# An antibody Fv on the strands of actinodefensin-associated protein B

The binder covers a largely hydrophobic stretch of β-strands on actinodefensin-associated protein B, together with the charged and polar loops beside them and an adjoining helical patch. The structures and effects on binding described here are computed, so they are plausible estimates and not measurements.

Target sequence: MTAPARNPSGRFVLGPRVRLTWLPFGGAVLLNEKTLALAECVEEDAAVMGRLLAGERPDPGDPDVRRVVRDLLTSQWLVVTDEAK

Starting Fv: VH: EVQLVQSGAEVKKPGASVKVSCKASGYTFTNLVIHWVRQAPGQGLEWIGGISPLLGFAKYRQKFQGRVTMTADTSTSTVYMELSSLRSEDTAVYYCARQPVVYYDFKTTVYFDVWGQGTLVTVSS VL: DVQVTQSPSSLSASVGDRVTITCRSSQSLLYSNGRNYFSWYLHKPGKAPQLLIYEISKRASGVPDRFSGSGSGTDFTLTISSLQPEDFATYYCMQLGDETFTFGQGTKVEIK

Backbone model:
């Protein structure tokens, strides 16, 4: 018998060497410490990111959520890990 | 329209320190990433380091570790580079430069698009 | 960290000439997003450096189309298709390494 696959749902965490600062009145800023690249999230995208980091699953039916998740993962601002710590 | 305006020329003796300023205008200061690059006479461009004022993060080329400090003052929209234990080979024009901020597609931008006018630092005995 | 070797160190050319400048990086630096952060700058005496090309081949805003960049792996080229009097300058490539930014040593272009 094979061992069951352990929890397939990953959680979103900040990418390696990525720093995050929430802006007053909404929005956020991400910095990559290796490249010094800085990305500013508008309030709506920052809210999506905040829910992902809090462990909420993304809504696959919302195209704005899909875009934000894809773009954050593609540039490794966020990465997905196993839930085990 | 972003502008970077630097402090004036400096003459220093070996062993002293110099602090060069770079004032940003026409842009939200907290969204800047500012780099420092120098050019010694007859030499090419040399990256010194960079700073994000918002995150309070600075990174330096290894050869400058321990001699350089980059700081920011958000109330004056100014970044500073301080270089200590000066030697004659530190004679150069020092430039500040902006790395642009990404707003929508989260692509990484890694280039310097706006530059200050330069500050000549002369170190002589 | 990454070494960047630029050639030639200097050249002389006439207005209208095609000019080619090369940089060679000590290692290929392709990031996980498939991008290479290689850029070209123009520097005239007494002026600030000016961005010409970023990400190998993308022209910065306001840069004339006679400037083009190309390359892959470790070899990168800046081409000026028809040299103009305002193009005399020193040209630098820059590459982001793992933790540092490295400029080539420069190519001085003199107009006859």
């Amino acid at each position: 018998m094979t061992a069951p696959a352990r929890n397939p749902s990953g959680r979103f965490v900040l990418g390696p060497r990525v720093r995050l600062t929430w802006l007053p009145f909404g929005g956020a800023v991400l910095l990559n410490e290796k490249t010094l690249a800085l990305a500013e999230c508008v309030e709506e995208d920052a809210a999506v990111m905040g829910r992902l980091l809090a462990g909420e699953r993304p809504d696959p039916g919302d195209p704005d959520v899909r875009r934000v998740v894809r773009d954050l993962l593609t540039s490794q601002w966020l990465v997905v890990t196993d839930e085990a710590k | 329209e972003v502008q970077l305006v630097q402090s004036g020329a400096e003459v220093k003796k070996p062993g002293a320190s110099v602090k060069v300023s770079c004032k940003a205008s026409g842009y939200t200061f907290t969204n800047l990433v500012i780099h420092w690059v120098r050019q010694a006479p007859g030499q090419g461009l040399e990256w010194i380091g960079g700073i994000s004022p918002l995150l309070g993060f600075a990174k330096y080329r290894q050869k400058f570790q321990g001699r350089v400090t980059m700081t920011a003052d958000t109330s004056t929209s100014t970044v500073y580079m301080e270089l200590s234990s000066l030697r004659s080979e530190d004679t150069a024009v020092y430039y500040c430069a902006r790395q642009p901020v990404v707003y929508y597609d989260f692509k990484t931008t890694v280039y310097f698009d706006v530059w200050g006018q330069g500050t000549l630092v002369t170190v002589s005995s | 960290d990454v070494q960047v070797t630029q050639s030639p160190s200097s050249l002389s050319a006439s207005v209208g000439d095609r000019v080619t400048i090369t940089c060679r990086s000590s290692q290929s630096l392709l990031y996980s997003n498939g991008r290479n952060y290689f850029s070209w700058y123009l520097h005239k005496p007494g002026k600030a450096p000016q961005l010409l090309i970023y990400e190998i081949s993308k022209r910065a805003s306001g840069v004339p189309d006679r400037f083009s960049g190309s390359g892959s792996g470790t070899d990168f080229t800046l081409t000026i298709s028809s040299l103009q009097p305002e193009d005399f300058a020193t040209y630098y490539c820059m590459q982001l390494g793992d933790e540092t930014f490295t400029f080539g040593q420069g190519t001085k272009v003199e107009i006859k």

Numbering runs sequentially along each chain and follows no antibody scheme. Each variant is built on the template, meaning the best design so far, and compared with it. Substitutions carry forward only when a variant becomes the template.

## The loop edge around target Lys34

Once light-chain glutamate 99 to tyrosine is in place, the binder is predicted to hold the target far more loosely. The glutamate forms a salt bridge with target Arg17 and lies against target Lys34. The tyrosine cannot be placed reliably, so its contacts are unknown, but removing a negative charge beside two basic residues is a plausible cause.

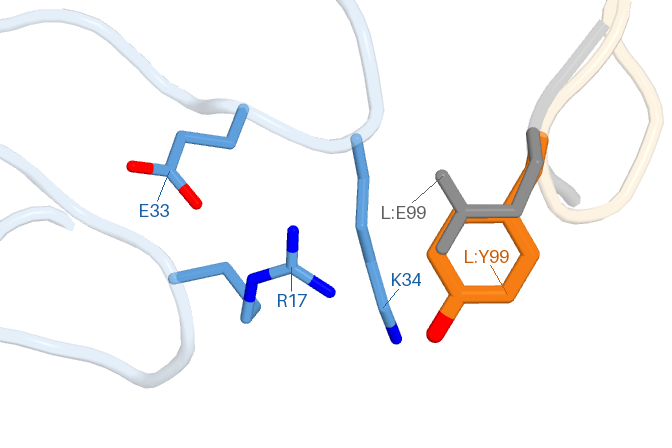
Light-chain glutamate 99 to tyrosine, with the old side chain in gray, the new one in orange, and target Arg17, Glu33 and Lys34 in blue. Throughout, dashed lines are the polar contacts of just the one model drawn; a bond that most other predictions lack is treated as absent in the text.

Bearing heavy-chain threonine 109 to tryptophan and light-chain aspartate 98 to glutamine, the binder is expected to bind less strongly. Before and after, these positions only graze target Ala37 and Lys34, respectively. Elsewhere, heavy-chain Leu55 reaches target Thr21, and heavy-chain Lys59 approaches the like charge of target Arg17. These contacts do not clearly explain the loss.

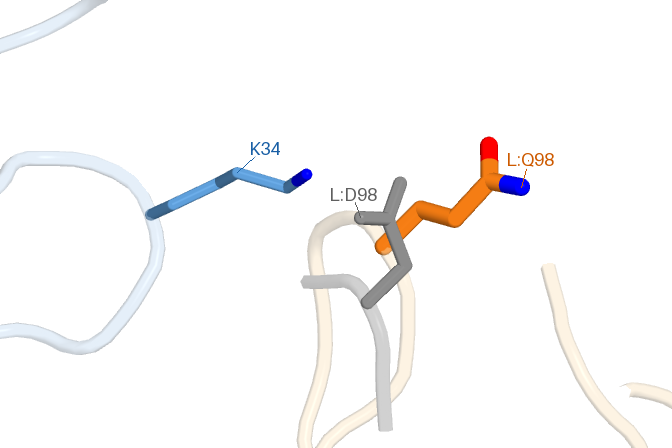
Light-chain aspartate 98 to glutamine, beside target Lys34.

## The strand face

All told, the variant with heavy-chain leucine 55 to phenylalanine is predicted to bind more strongly, and it becomes the template. In CDR-H2, the leucine touches target Arg19 and Leu31. The phenylalanine keeps both, extends to target Leu20, Thr21, Val29, Leu30 and Leu38, and adds a backbone hydrogen bond to Arg19.

A broad ring probably covers this mostly nonpolar face better than a branched side chain. That appears to outweigh the contacts lost between heavy-chain Ser52 and target Leu31, and between heavy-chain Val102 and target Ala39.

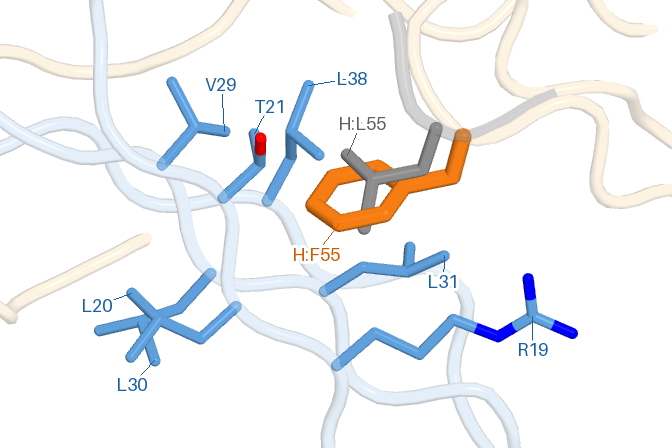
Heavy-chain leucine 55 to phenylalanine, among target Arg19, Thr21, Val29, Leu31 and Leu38.

Computed against the template, heavy-chain asparagine 31 to lysine with heavy-chain phenylalanine 55 to leucine is unfavorable for binding. The lysine turns a hydrogen bond with target Glu40 into a salt bridge, while the leucine retains only target Thr21 and Leu31. Given the previous variant, losing the ring is the likely cost, and the new salt bridge does not make up for it.

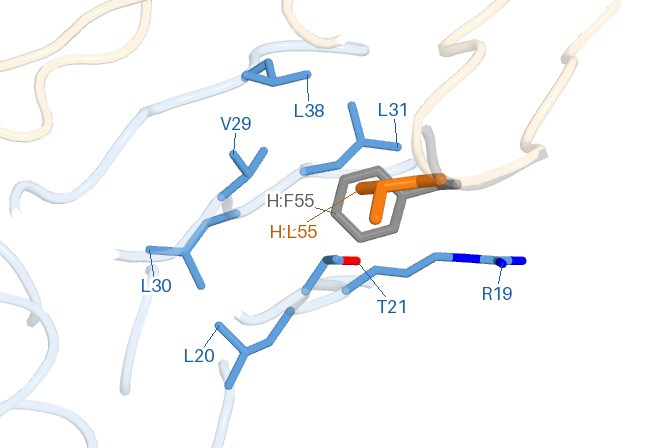
Heavy-chain phenylalanine 55 to leucine, with target Arg19, Thr21, Val29, Leu31 and Leu38.

Once heavy-chain valine 101 to alanine is introduced, the binder is modelled to bind about as before. This CDR-H3 valine meets target Leu38, Ala39 and Glu40, whereas alanine reaches only Leu38. The extra contacts seem to contribute little.

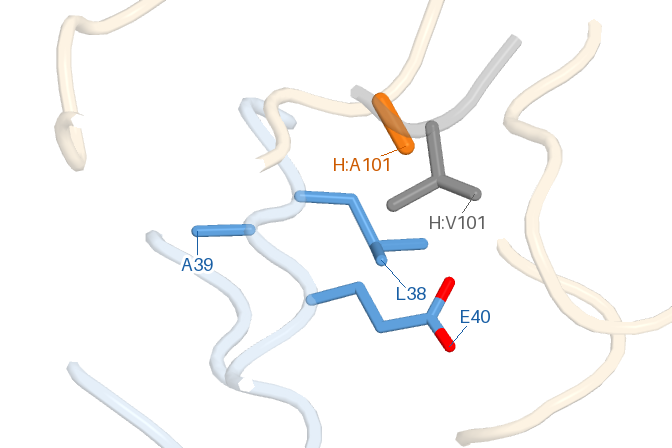
Heavy-chain valine 101 to alanine, next to target Leu38, Ala39 and Glu40.

## CDR-L3 and target Arg17

Carrying light-chain glutamate 99 to aspartate and light-chain phenylalanine 101 to leucine, the binder has essentially unchanged predicted affinity. The shorter aspartate stays against target Lys34 but loses the salt bridge to target Arg17. The leucine gives up the phenylalanine's marginal contact with target Thr35 and Leu36. Set beside the tyrosine result, this suggests that negative charge at light-chain 99 matters more than that particular salt bridge, although the aspartate is not tested alone.

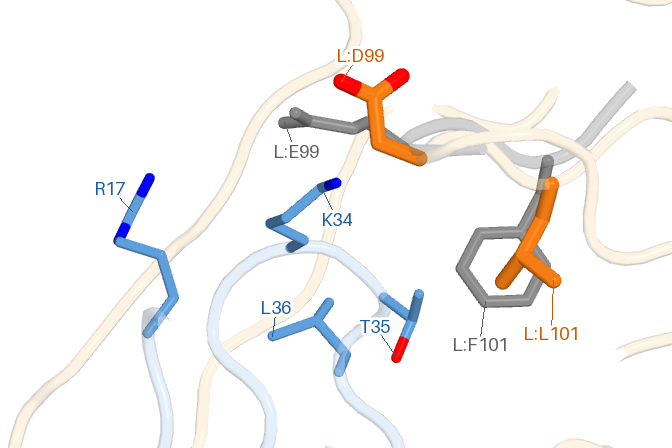
Light-chain glutamate 99 to aspartate and phenylalanine 101 to leucine, near target Arg17, Lys34, Thr35 and Leu36.

## The strand through target Leu38 and Glu40

Taken together, heavy-chain asparagine 31 to arginine and heavy-chain tyrosine 104 to glycine give stronger predicted binding, and both enter the template. The arginine loses the asparagine's hydrogen bond and only brushes target Glu40. The tyrosine makes only glancing contact with target Glu40 and Asp45, whereas the glycine forms a main-chain hydrogen bond with the Glu40 backbone.

Glycine's flexibility may let CDR-H3 settle against the strand. The substitutions arrive together, however, so neither can be given the credit.

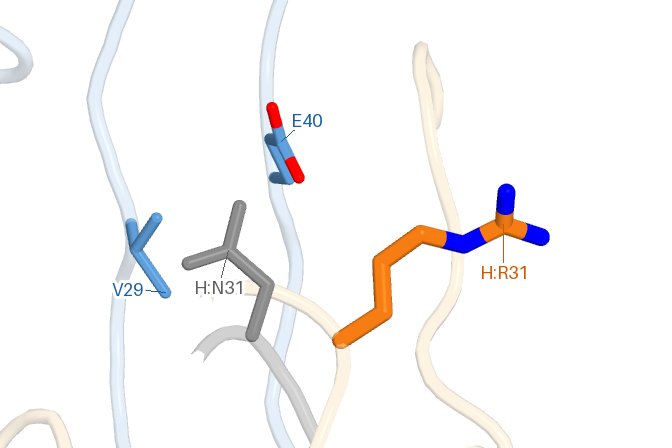
Heavy-chain asparagine 31 to arginine, with target Val29 and Glu40.

Compared with this template, heavy-chain valine 101 to alanine with light-chain isoleucine 56 to valine leaves computed binding about level. Valine and alanine both touch target Leu38, and light-chain 56 has no consistent target contact in either form. Again, the smaller side chain seems sufficient at heavy-chain 101.

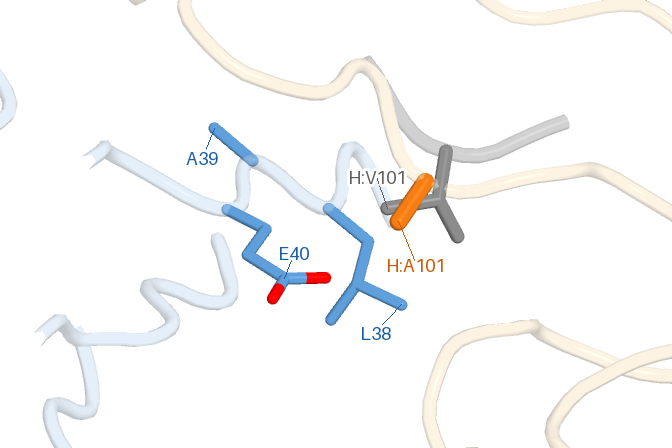
Heavy-chain valine 101 to alanine, alongside target Leu38, Ala39 and Glu40.

## Where the strands meet the loop

Once heavy-chain phenylalanine 57 to tryptophan and light-chain glutamate 99 to glutamine are made, predicted binding is far looser. The tryptophan keeps the phenylalanine's contacts with target Arg19, Glu33 and Leu36 but loses Leu31. The glutamine loses the salt bridge to target Arg17 and scarcely reaches target Lys34. Glutamine is close to glutamate in size but neutral, so the result fits a need for charge, though a poorly seated tryptophan could also contribute.

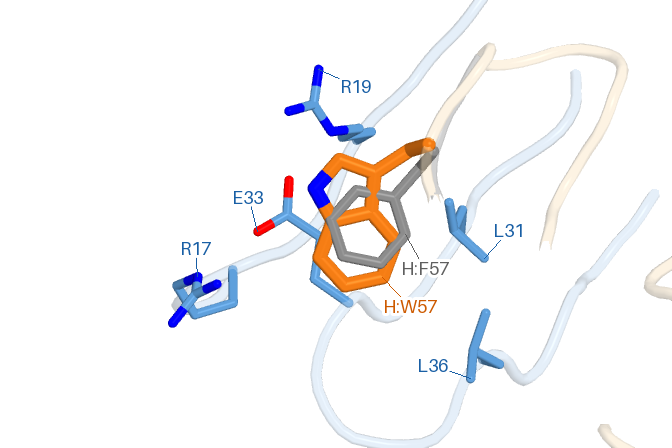
Heavy-chain phenylalanine 57 to tryptophan, among target Arg17, Arg19, Leu31, Glu33 and Leu36.

## CDR-H3 and the helical patch

Bearing heavy-chain phenylalanine 106 to leucine, the binder is expected to bind with much the same strength. The phenylalanine nestles among target Leu30, Cys41, Asp45, Val68, Asp71, Leu72 and Trp77. Leucine keeps Cys41, Asp71 and Leu72, along with the backbone hydrogen bond to Trp77, and neighbouring heavy-chain Lys107 now meets target Asp71. A smaller hydrophobic residue apparently serves here, despite the ring's wider reach.

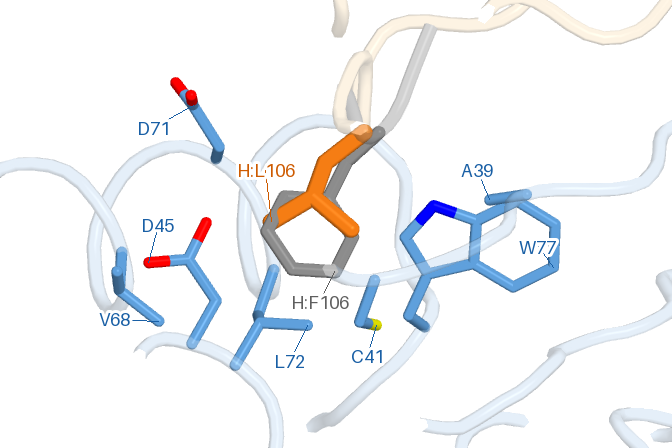
Heavy-chain phenylalanine 106 to leucine, with target Cys41, Val68, Asp71, Leu72 and Trp77.

Overall, the variant with heavy-chain threonine 108 to proline is predicted to bind much like the template. Proline keeps the threonine's contact with target Ala37 and adds target Trp77. Among other shifts, heavy-chain Val110 gains target Ala37 and heavy-chain Phe55 loses target Leu38, so small gains and losses may cancel.

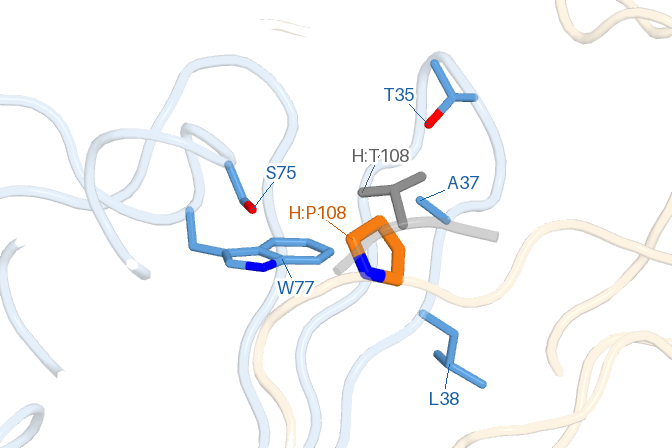
Heavy-chain threonine 108 to proline, near target Thr35, Ala37, Leu38, Ser75 and Trp77.

## Around target Leu31, Leu36 and Leu38

Computed against the template, heavy-chain phenylalanine 57 to asparagine weakens binding. The asparagine hydrogen-bonds to target Arg19 and Glu33 and still touches target Leu31, but both it and heavy-chain Lys59 lose target Leu36. Polar groups must shed water to form such bonds, which may be why they fail to replace a ring that spans both leucines.

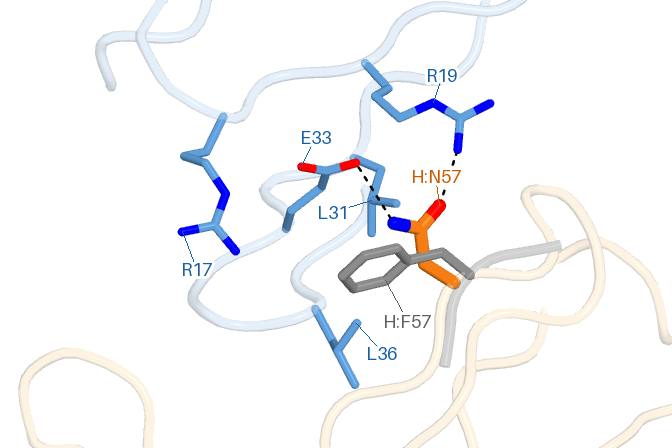
Heavy-chain phenylalanine 57 to asparagine, with target Arg17, Arg19, Leu31, Glu33 and Leu36.

Once heavy-chain valine 33 to isoleucine is in place, modelled binding stays about where it was. Either side chain rests on target Leu38, and the added methyl group finds no new partner.

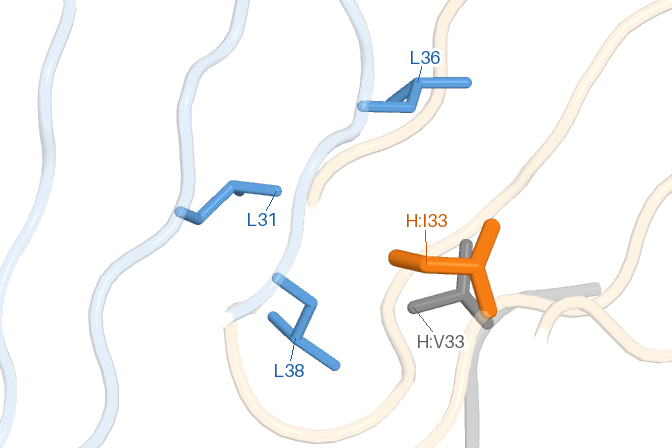
Heavy-chain valine 33 to isoleucine, beside target Leu31, Leu36 and Leu38.

With heavy-chain valine 102 to threonine, the binder keeps roughly the same predicted strength. The main-chain hydrogen bond to target Glu40 persists, joined by another to target Leu38 and a contact with target Ala39. Why these additions bring no gain is not evident from the contacts.

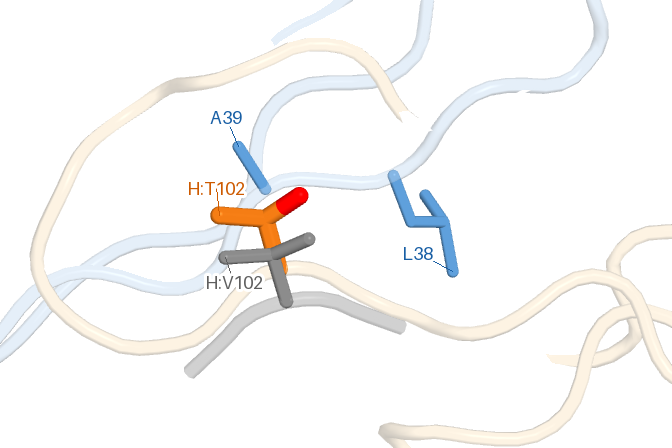
Heavy-chain valine 102 to threonine, next to target Leu38 and Ala39.

## The light-chain loops and CDR-H2

All told, the variant with light-chain leucine 29 to isoleucine shows no appreciable difference in expected binding. Neither side chain makes a lasting contact with the target from this CDR-L1 position.

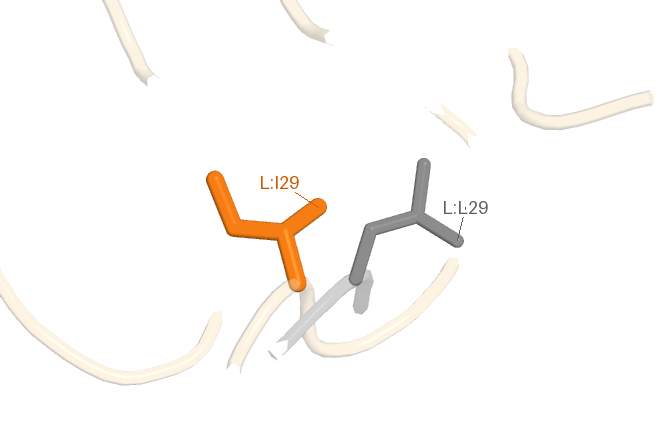
Light-chain leucine 29 to isoleucine, with no target residue near enough to draw.

Relative to the template, heavy-chain phenylalanine 55 to glutamate with light-chain glutamate 99 to tryptophan is computed to be strongly unfavorable for binding. The new glutamate touches target Arg19 and Leu31 and hydrogen-bonds to Thr21, but loses the ring's contacts with target Leu20, Val29, Leu30 and Leu38. The tryptophan lies against target Lys34 with no salt bridge to Arg17. Putting a charge on the hydrophobic face and removing one from the basic edge probably both hurt, though their shares cannot be separated.

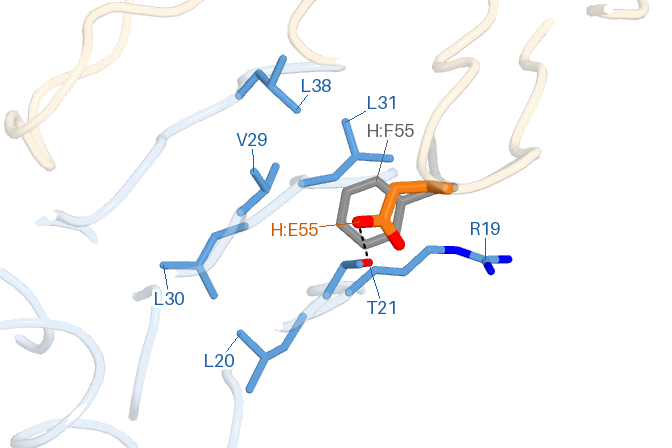
Heavy-chain phenylalanine 55 to glutamate, among target Arg19, Thr21, Val29, Leu31 and Leu38.

## The whole interface

The best design carries three heavy-chain substitutions: asparagine 31 to arginine, leucine 55 to phenylalanine and tyrosine 104 to glycine. It is predicted to bind far better than the starting Fv, and its interface is modelled with confidence.

Final Fv: VH: EVQLVQSGAEVKKPGASVKVSCKASGYTFTRLVIHWVRQAPGQGLEWIGGISPLFGFAKYRQKFQGRVTMTADTSTSTVYMELSSLRSEDTAVYYCARQPVVYGDFKTTVYFDVWGQGTLVTVSS VL: DVQVTQSPSSLSASVGDRVTITCRSSQSLLYSNGRNYFSWYLHKPGKAPQLLIYEISKRASGVPDRFSGSGSGTDFTLTISSLQPEDFATYYCMQLGDETFTFGQGTKVEIK

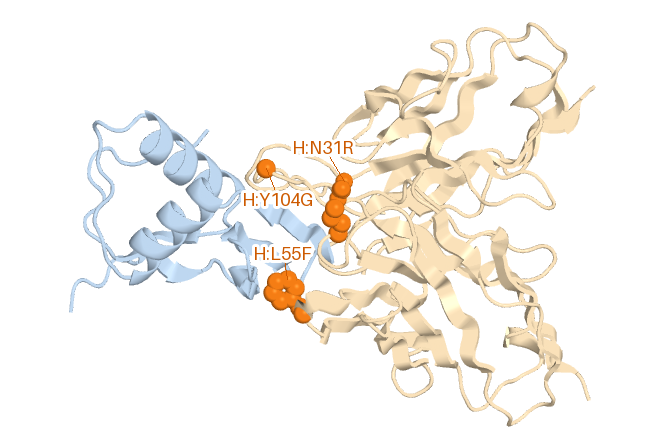
The final complex, with the target in pale blue, the binder in pale orange, and side chains that differ from the start as orange spheres.

The predictions favor phenylalanine at heavy-chain 55 and 57, covering the nonpolar surface around target Leu31. They also favor an acidic side chain at light-chain 99, facing target Arg17 and Lys34. Along the strand at target Glu40, they favor heavy-chain Arg31 and Gly104 as a pair, with CDR-H3 bonded to the target backbone.

There is more latitude elsewhere. Heavy-chain 106 reaches the helical patch with either phenylalanine or leucine, and the modest substitutions at heavy-chain 33, 101, 102 and 108 make little predicted difference.

On this computed evidence, the things to avoid are a neutral residue at light-chain 99, a smaller or polar replacement for either CDR-H2 phenylalanine, and the combination of heavy-chain Trp109 with light-chain Gln98.